Researcher: The target is a DUF3310 domain-containing protein from Campylobacter: MSIDYINKPPHYQAFGFESIKMVNIIVKEITWNGCVAAYVFNAIKYCIRAKYKNNFNQDKEKALFYIKAIIKEYEKNKNKSIKNTYKFEDIIKIENYLQRIAEKDKKLSKILKEIINENFLLAQQLIKKY

The starting design is a 68-residue minibinder: MSSESESERLRRIAERFVREFESGGFDAEVVAFEVSSSDDDYIWFRASRGDRTFDVRMRGKDERFRIR

Here is the predicted structure of the unmutated complex.
Amino acid sequence: MSIDYINKPPHYQAFGFESIKMVNIIVKEITWNGCVAAYVFNAIKYCIRAKYKNNFNQDKEKALFYIKAIIKEYEKNKNKSIKNTYKFEDIIKIENYLQRIAEKDKKLSKILKEIINENFLLAQQLIKKY
Amino acid sequence: MSSESESERLRRIAERFVREFESGGFDAEVVAFEVSSSDDDYIWFRASRGDRTFDVRMRGKDERFRIR
């Protein structure tokens, strides 16, 4: 019997099951606009992937593309947007994830936190400096 | 018949969530109560574990949270 020959190290799966679980907590609460939910998912995905792919700047530009799309949707839909809220257990899951990221990359953790808090202009600035 | 004032209700909820944070391994404190005639009532918590601190805001009527 081969032992775990498809085992992949954490850095190989930078945007894997744990990251997907965390992002699903966030985007499931974006019920007012399905495009925004998709854009937030992708913005976070490309931020997380950037240092694990050989094309760091390309992933940054993809993240910025989705941040810009989010900002446009909020401007277009000011009367319909609803700020995300979470149940207690989900806040704890999000914060634990952000703390794990911060142990390896404090700048990334802050970018993700600002996206989650819907501070998209600040997140944009932080991604540009990343 | 006794009735709980809104302030007493919010304080009771705040104390319950401080205990929830503590059971999860955090130190937590209430840092503010926010009341507005046009908005919901909010409770602000500061929670910490080790050298990390974060603030969250909870809406009193449904106990839903936002990260700061």

Where do they meet?

Modeller: The binder's F17, F21, F26, F65 and I67 cover a hydrophobic patch around target F88, I91 and I92. Its second and third strands face the target's polar E95, N96 and Q99, and its fourth follows the target loop from K83 to Y86. Nothing here is measured in a lab: structures and outcomes alike are computed.

Researcher: In the first trial, is the binder variant F26->N/F54->Y predicted to bind more strongly?

Modeller: No, it appears to bind far more weakly. Originally, the loop residue F26 rests on target I92, and F54, in the third strand, on target E95. The variant cannot be placed reliably, so contacts give no explanation. The starting design remains the incumbent, the best so far, on which each trial builds.

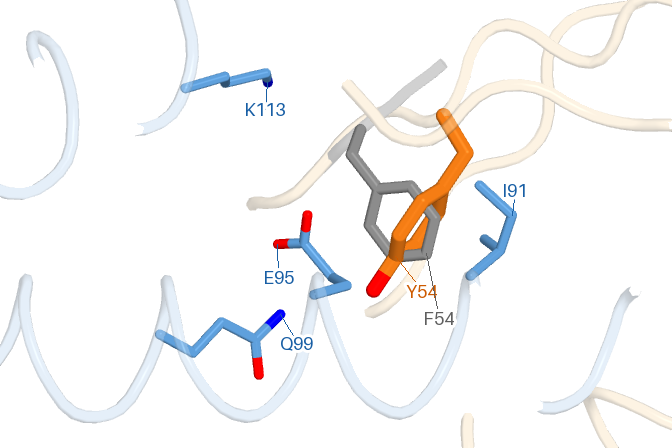
F54->Y overlaid on the earlier pose near target I91, E95, Q99 and K113, with the old side chain gray, the new one orange and target residues blue. Here and below, any dashes link polar atoms that lie close in one sampled model; the text counts only contacts that most of the models share.

Researcher: Might R11->Q/V56->L be expected to bind more poorly?

Modeller: No, better binding is predicted, and both mutations carry forward. Position 11, in the first helix, has no lasting target contact either way. In the third strand, V56 only grazes target I91, whereas the longer leucine packs against it, plausibly filling a gap. Binder D51 and R52 also gain salt bridges to target K106 and E95, respectively.

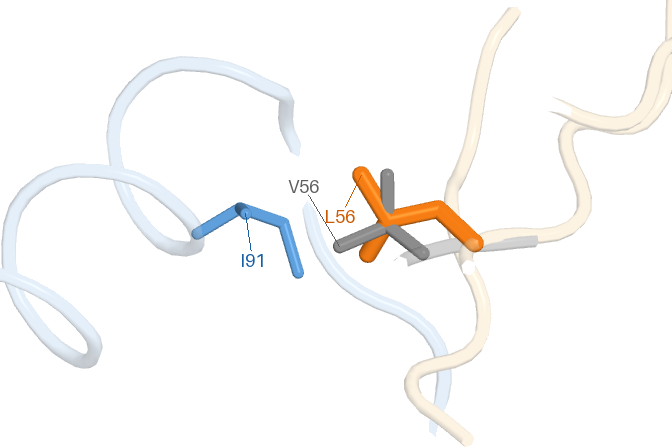
V56->L beside target I91.

Researcher: I'm deciding whether to order E20->I/R52->L. Is it better or worse than the incumbent?

Modeller: Worse; predicted binding drops sharply. Helix position 20 still touches target F88. L52 keeps contact with target Q99 but gives up arginine's packing on L98 and salt bridge to E95. That lost charge pairing may contribute.

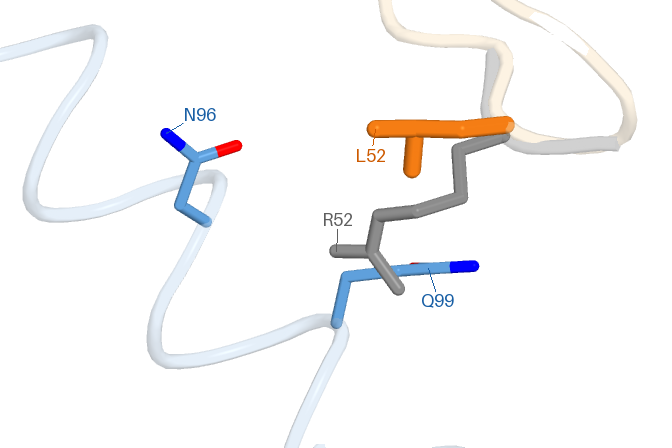
R52->L near target N96 and Q99, with the old binder overlaid on the new pose.

Researcher: Does F17->L/F26->Y tend to improve or spoil binding?

Modeller: It is predicted to spoil it badly. In the helix, L17 loses phenylalanine's hold on target F88, while Y26 touches target F88 and I92 instead of I92 and E95. The binder shifts, perhaps because its rings no longer fit the patch as before.

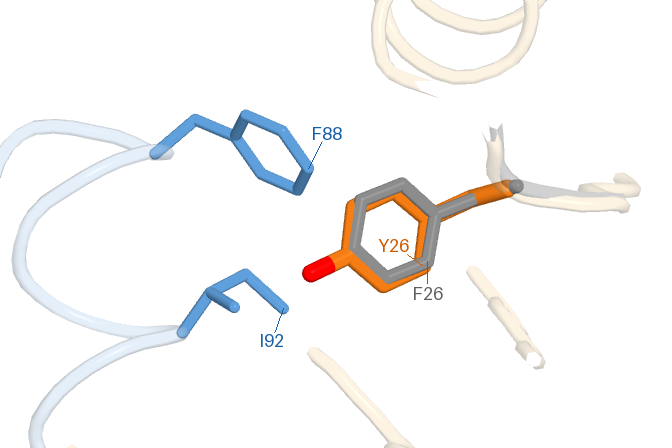
F26->Y near target F88 and I92, with the old binder overlaid on the new pose.

Researcher: Is D51->Q/R64->W predicted to bind more strongly?

Modeller: No, it appears far weaker, and has no dependable pose. The incumbent's loop residue D51 pairs with target K106, while R64, in the fourth strand, pairs with target E29 and hydrogen-bonds to T85. Neutral replacements can form neither salt bridge, a possible cause.

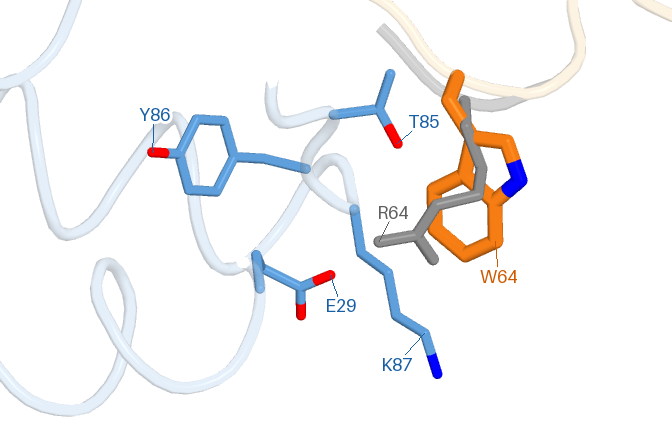
R64->W with target E29, T85, Y86 and K87.

Researcher: Might F17->G/E20->N be expected to bind more poorly?

Modeller: Yes, poorer binding is expected. Both helix positions let go of target F88, and the binder shifts. Uncovering that ring is probably costly, and glycine may also loosen the helix.

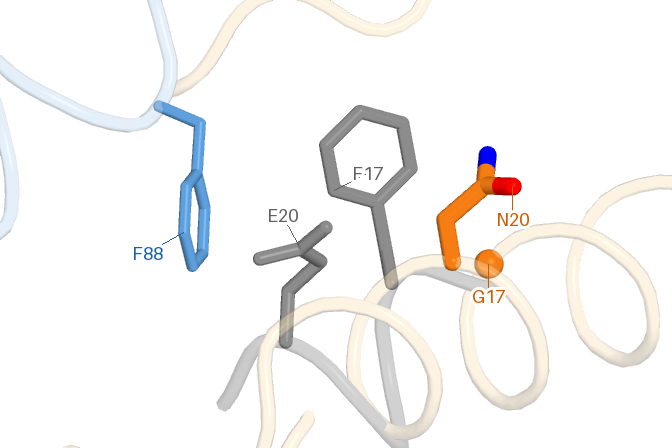
F17->G/E20->N with target F88.

Researcher: Would F26->H/R64->K bind better or worse than the incumbent?

Modeller: Worse; modelled binding drops. The more polar H26 loses contact with target I92 and E95. K64 stays positive and lies along target T85 to K87, but lacks the E29 salt bridge and T85 hydrogen bonds. Charge alone seems unable to replace arginine's branched tip.

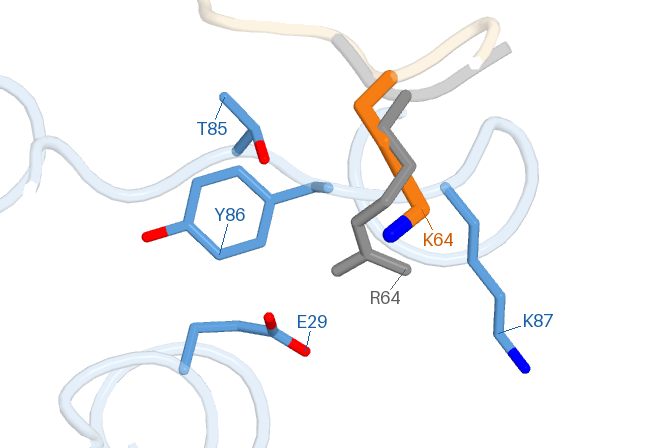
R64->K with target E29, T85, Y86 and K87.

Researcher: Does R64->Y/R68->W tend to help or harm binding?

Modeller: It tends to harm it in the predictions. Y64 lies against the target loop without arginine's salt bridge or hydrogen bonds. At the binder's tip, R68 only brushes target K113 and N117, whereas W68 leans on K83, apparently without making up the loss.

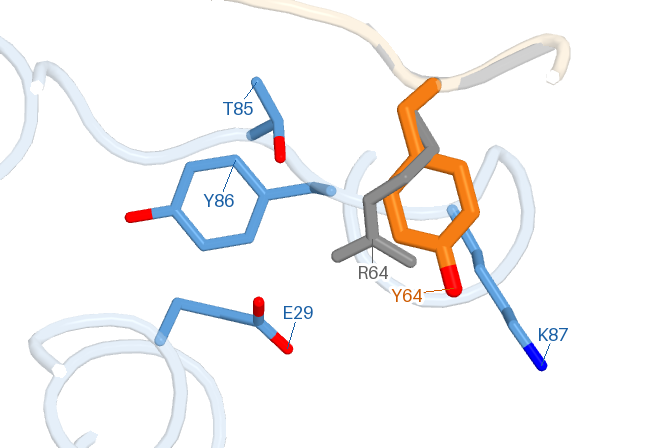
R64->Y with target E29, T85, Y86 and K87.

Researcher: Is R52->T/F54->Y predicted to bind more strongly?

Modeller: No, it appears weaker. Y54 adds a hydrogen bond to target E95, but the short T52 loses the salt bridge to that residue and the packing on target L98 and Q99. Binder D51 also parts from target K106. The losses may outweigh the new bond.

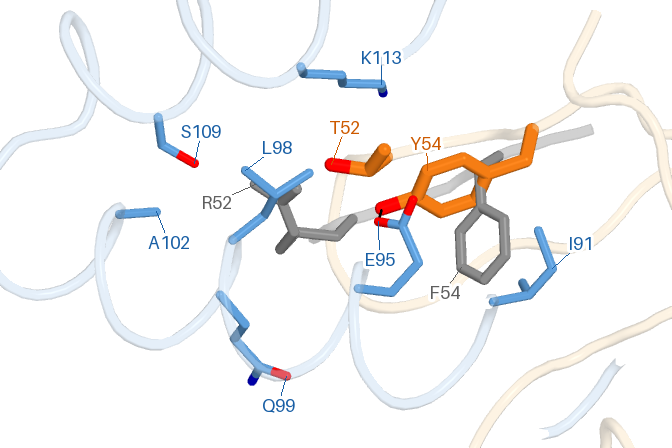
R52->T/F54->Y with target residues including E95, L98, Q99 and K113.

Researcher: Should I expect F17->Y/I67->R to bind more poorly?

Modeller: Yes, far poorer binding is expected, with no trustworthy pose to inspect. I67, in the fourth strand, normally sits against target Y86, I91 and N117. A charge may be unwelcome in that largely hydrophobic spot, though this trial cannot separate it from the hydroxyl added at 17.

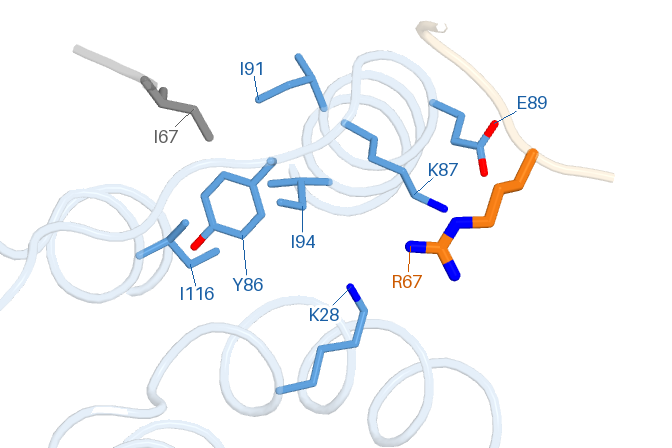
I67->R overlaid on the earlier pose, with target residues including Y86, I91, I94 and I116.

Researcher: Suppose I order R49->K/F65->N. Is it better or worse than the incumbent?

Modeller: Much worse; predicted binding falls steeply, and the placement is uncertain. In the incumbent, R49, in the second strand, hydrogen-bonds to target N96 and Q99. F65 covers target F88 and I91 while pairing backbones with Y86. Lysine offers fewer hydrogen-bonding options and asparagine little hydrophobic surface, so either could matter.

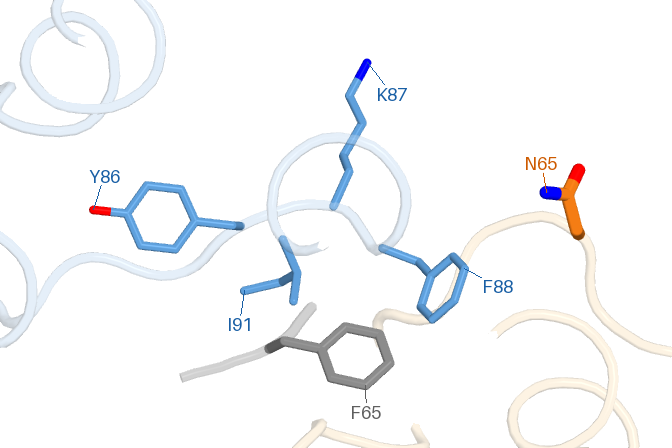
F65->N overlaid on the earlier pose near target Y86, K87, F88 and I91.

Researcher: Could you tell me whether G24->A/R66->I improves or spoils binding?

Modeller: It is predicted to improve it, making this the incumbent. In the helix, A24 reaches target I92, where glycine has no steady contact. I66 packs against target K83 and T85 and removes a positive charge from beside that lysine. Added packing, a steadier helix or reduced repulsion could each help.

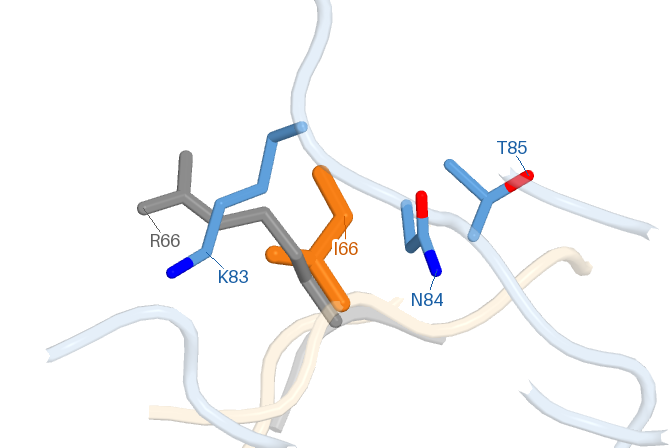
R66->I with target K83, N84 and T85.

Researcher: Is E20->R/F65->V predicted to bind more strongly?

Modeller: No, it appears to bind more weakly. R20 keeps touching target F88 and adds a salt bridge to E89. V65 retains the backbone bond to target Y86 and contact with I91 but loses F88, and binder L56 comes off I91. Thinner hydrophobic packing may cost more than the salt bridge returns.

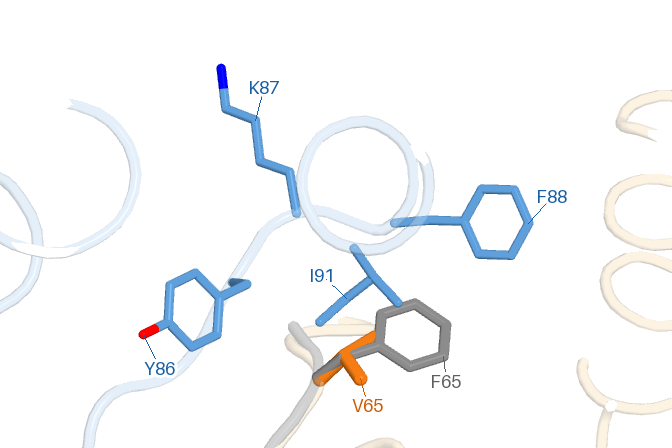
F65->V with target Y86, K87, F88 and I91.

Researcher: Might E63->I/F65->N be expected to bind more poorly?

Modeller: Yes, much poorer binding is expected, and no convincing pose emerges. E63, in the fourth strand, only skims target Y86 in the incumbent. Both trials containing N65 fare badly, which casts suspicion on losing the ring over target F88 and I91, although neither isolates it.

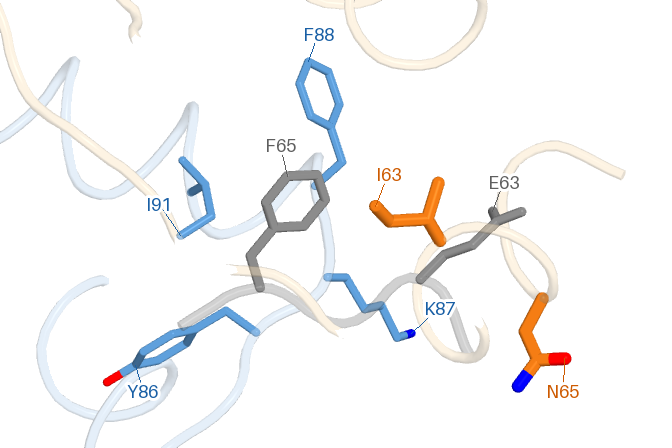
E63->I/F65->N overlaid on the earlier pose near target Y86, K87, F88 and I91.

Researcher: Would F33->I/I66->R bind better or worse than the incumbent?

Modeller: Neither; predicted binding is about the same, so the incumbent stays. Position 33, in the first strand, has no stable target contact with either residue. The restored R66 touches target K83 but not T85. This tolerance hints that A24 matters more to the earlier gain, unless I33 masks a loss.

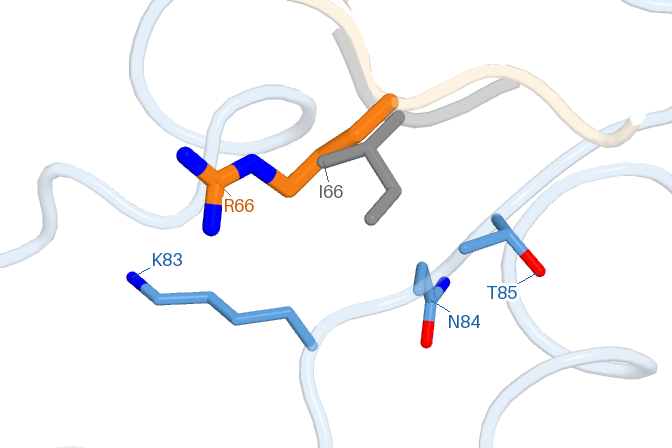
I66->R with target K83, N84 and T85.

Researcher: Does F26->T/F54->D tend to improve or spoil binding?

Modeller: It is predicted to spoil it severely. The small T26 scarcely reaches target I92. D54 gains a salt bridge to target K113 but puts a negative charge beside E95. Lost packing and repulsion are both plausible causes.

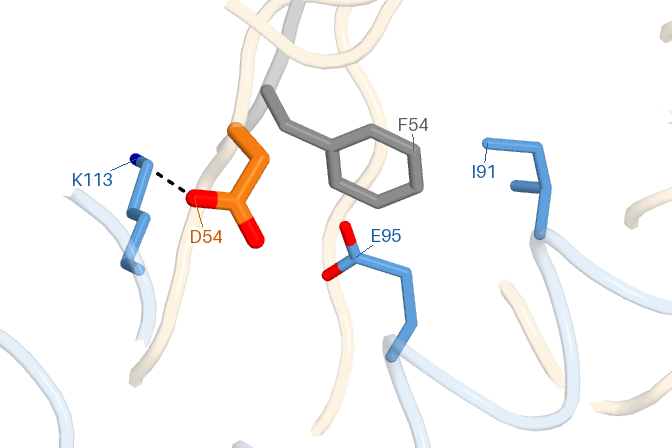
F54->D with target I91, E95 and K113.

Researcher: Is A24->M/R49->L predicted to bind more strongly?

Modeller: No, it appears far weaker. M24 meets target F88 instead of I92, L49 cannot supply the hydrogen bonds to target N96 and Q99, and binder F26 leaves target E95. Extra bulk at 24, missing polar bonds or both may be responsible.

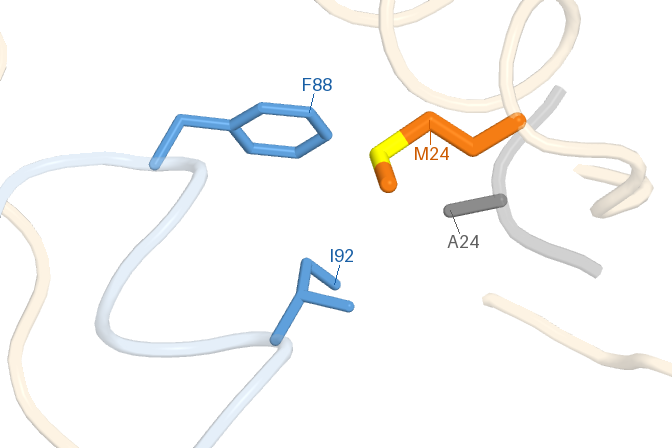
A24->M with target F88 and I92.

Researcher: Might F54->L/I67->P be expected to bind more poorly?

Modeller: No, it is expected to bind better, and both mutations are kept. L54 still lies against target E95, and P67 against target Y86, I91 and N117. The partners are unchanged, so these contacts do not explain the gain.

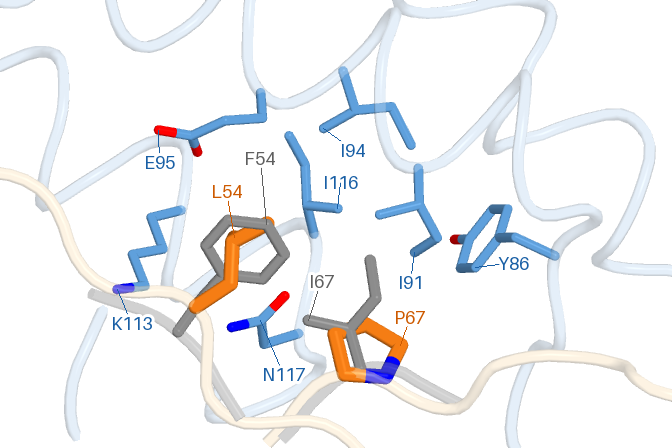
F54->L/I67->P with target residues including Y86, I91, E95 and N117.

Researcher: I'm considering R16->K/F17->Y. Does it bind better or worse than the incumbent?

Modeller: Neither; computed binding is similar, and the incumbent stands. Helix position 16 makes no regular target contact before or after, and Y17 keeps a ring on target F88. Tyrosine thus seems tolerated, pointing to R67 as the likelier problem in F17->Y/I67->R, though the surrounding design differs.

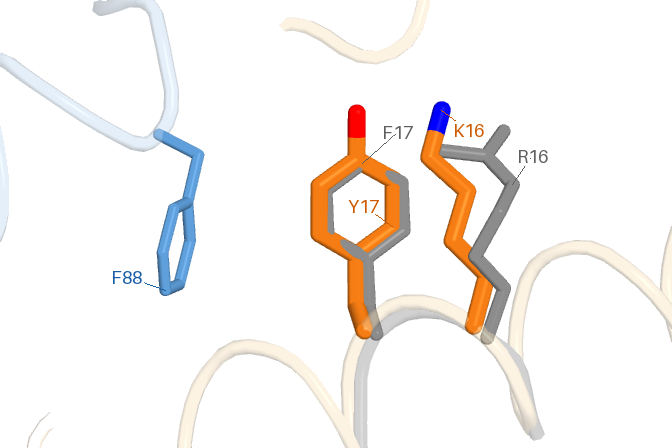
R16->K/F17->Y with target F88.

Researcher: Which design is best overall?

Modeller: The one carrying R11->Q/G24->A/F54->L/V56->L/R66->I/I67->P. It has a confidently modelled interface and is predicted to bind far better than the start.

Its sequence is: MSSESESERLQRIAERFVREFESAGFDAEVVAFEVSSSDDDYIWFRASRGDRTLDLRMRGKDERFIPR

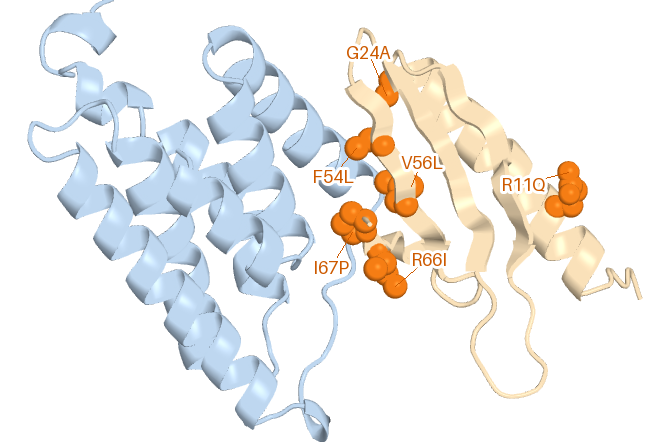
The whole final complex, with the target pale blue, the binder pale orange and side chains that differ from the start as orange spheres.

Researcher: What does this target want from a binder?

Modeller: The predictions favor close hydrophobic cover of target F88, I91 and I92. On the binder, that means an aromatic ring at 17, phenylalanine at 26 and 65, alanine at 24 and leucine at 56, alongside F21, which is never varied. Leucine at 54 and proline at 67 are favored together, while 66 accepts isoleucine or arginine.

Around that patch, they favor specific polar partners: binder R49 for target N96 and Q99, binder D51 for target K106, binder R52 for target E95, and binder R64 for target E29 and T85. The backbone at binder 65 pairs with target Y86, and binder E20 helps cover target F88.

They disfavor dropping the rings at 17 or 65, more polar residues at 26, an acid at 54, a positive charge at 67, bulk at 24, and replacing the arginines at 49, 52 or 64. Because the mutations come in pairs, each single-position preference remains an inference.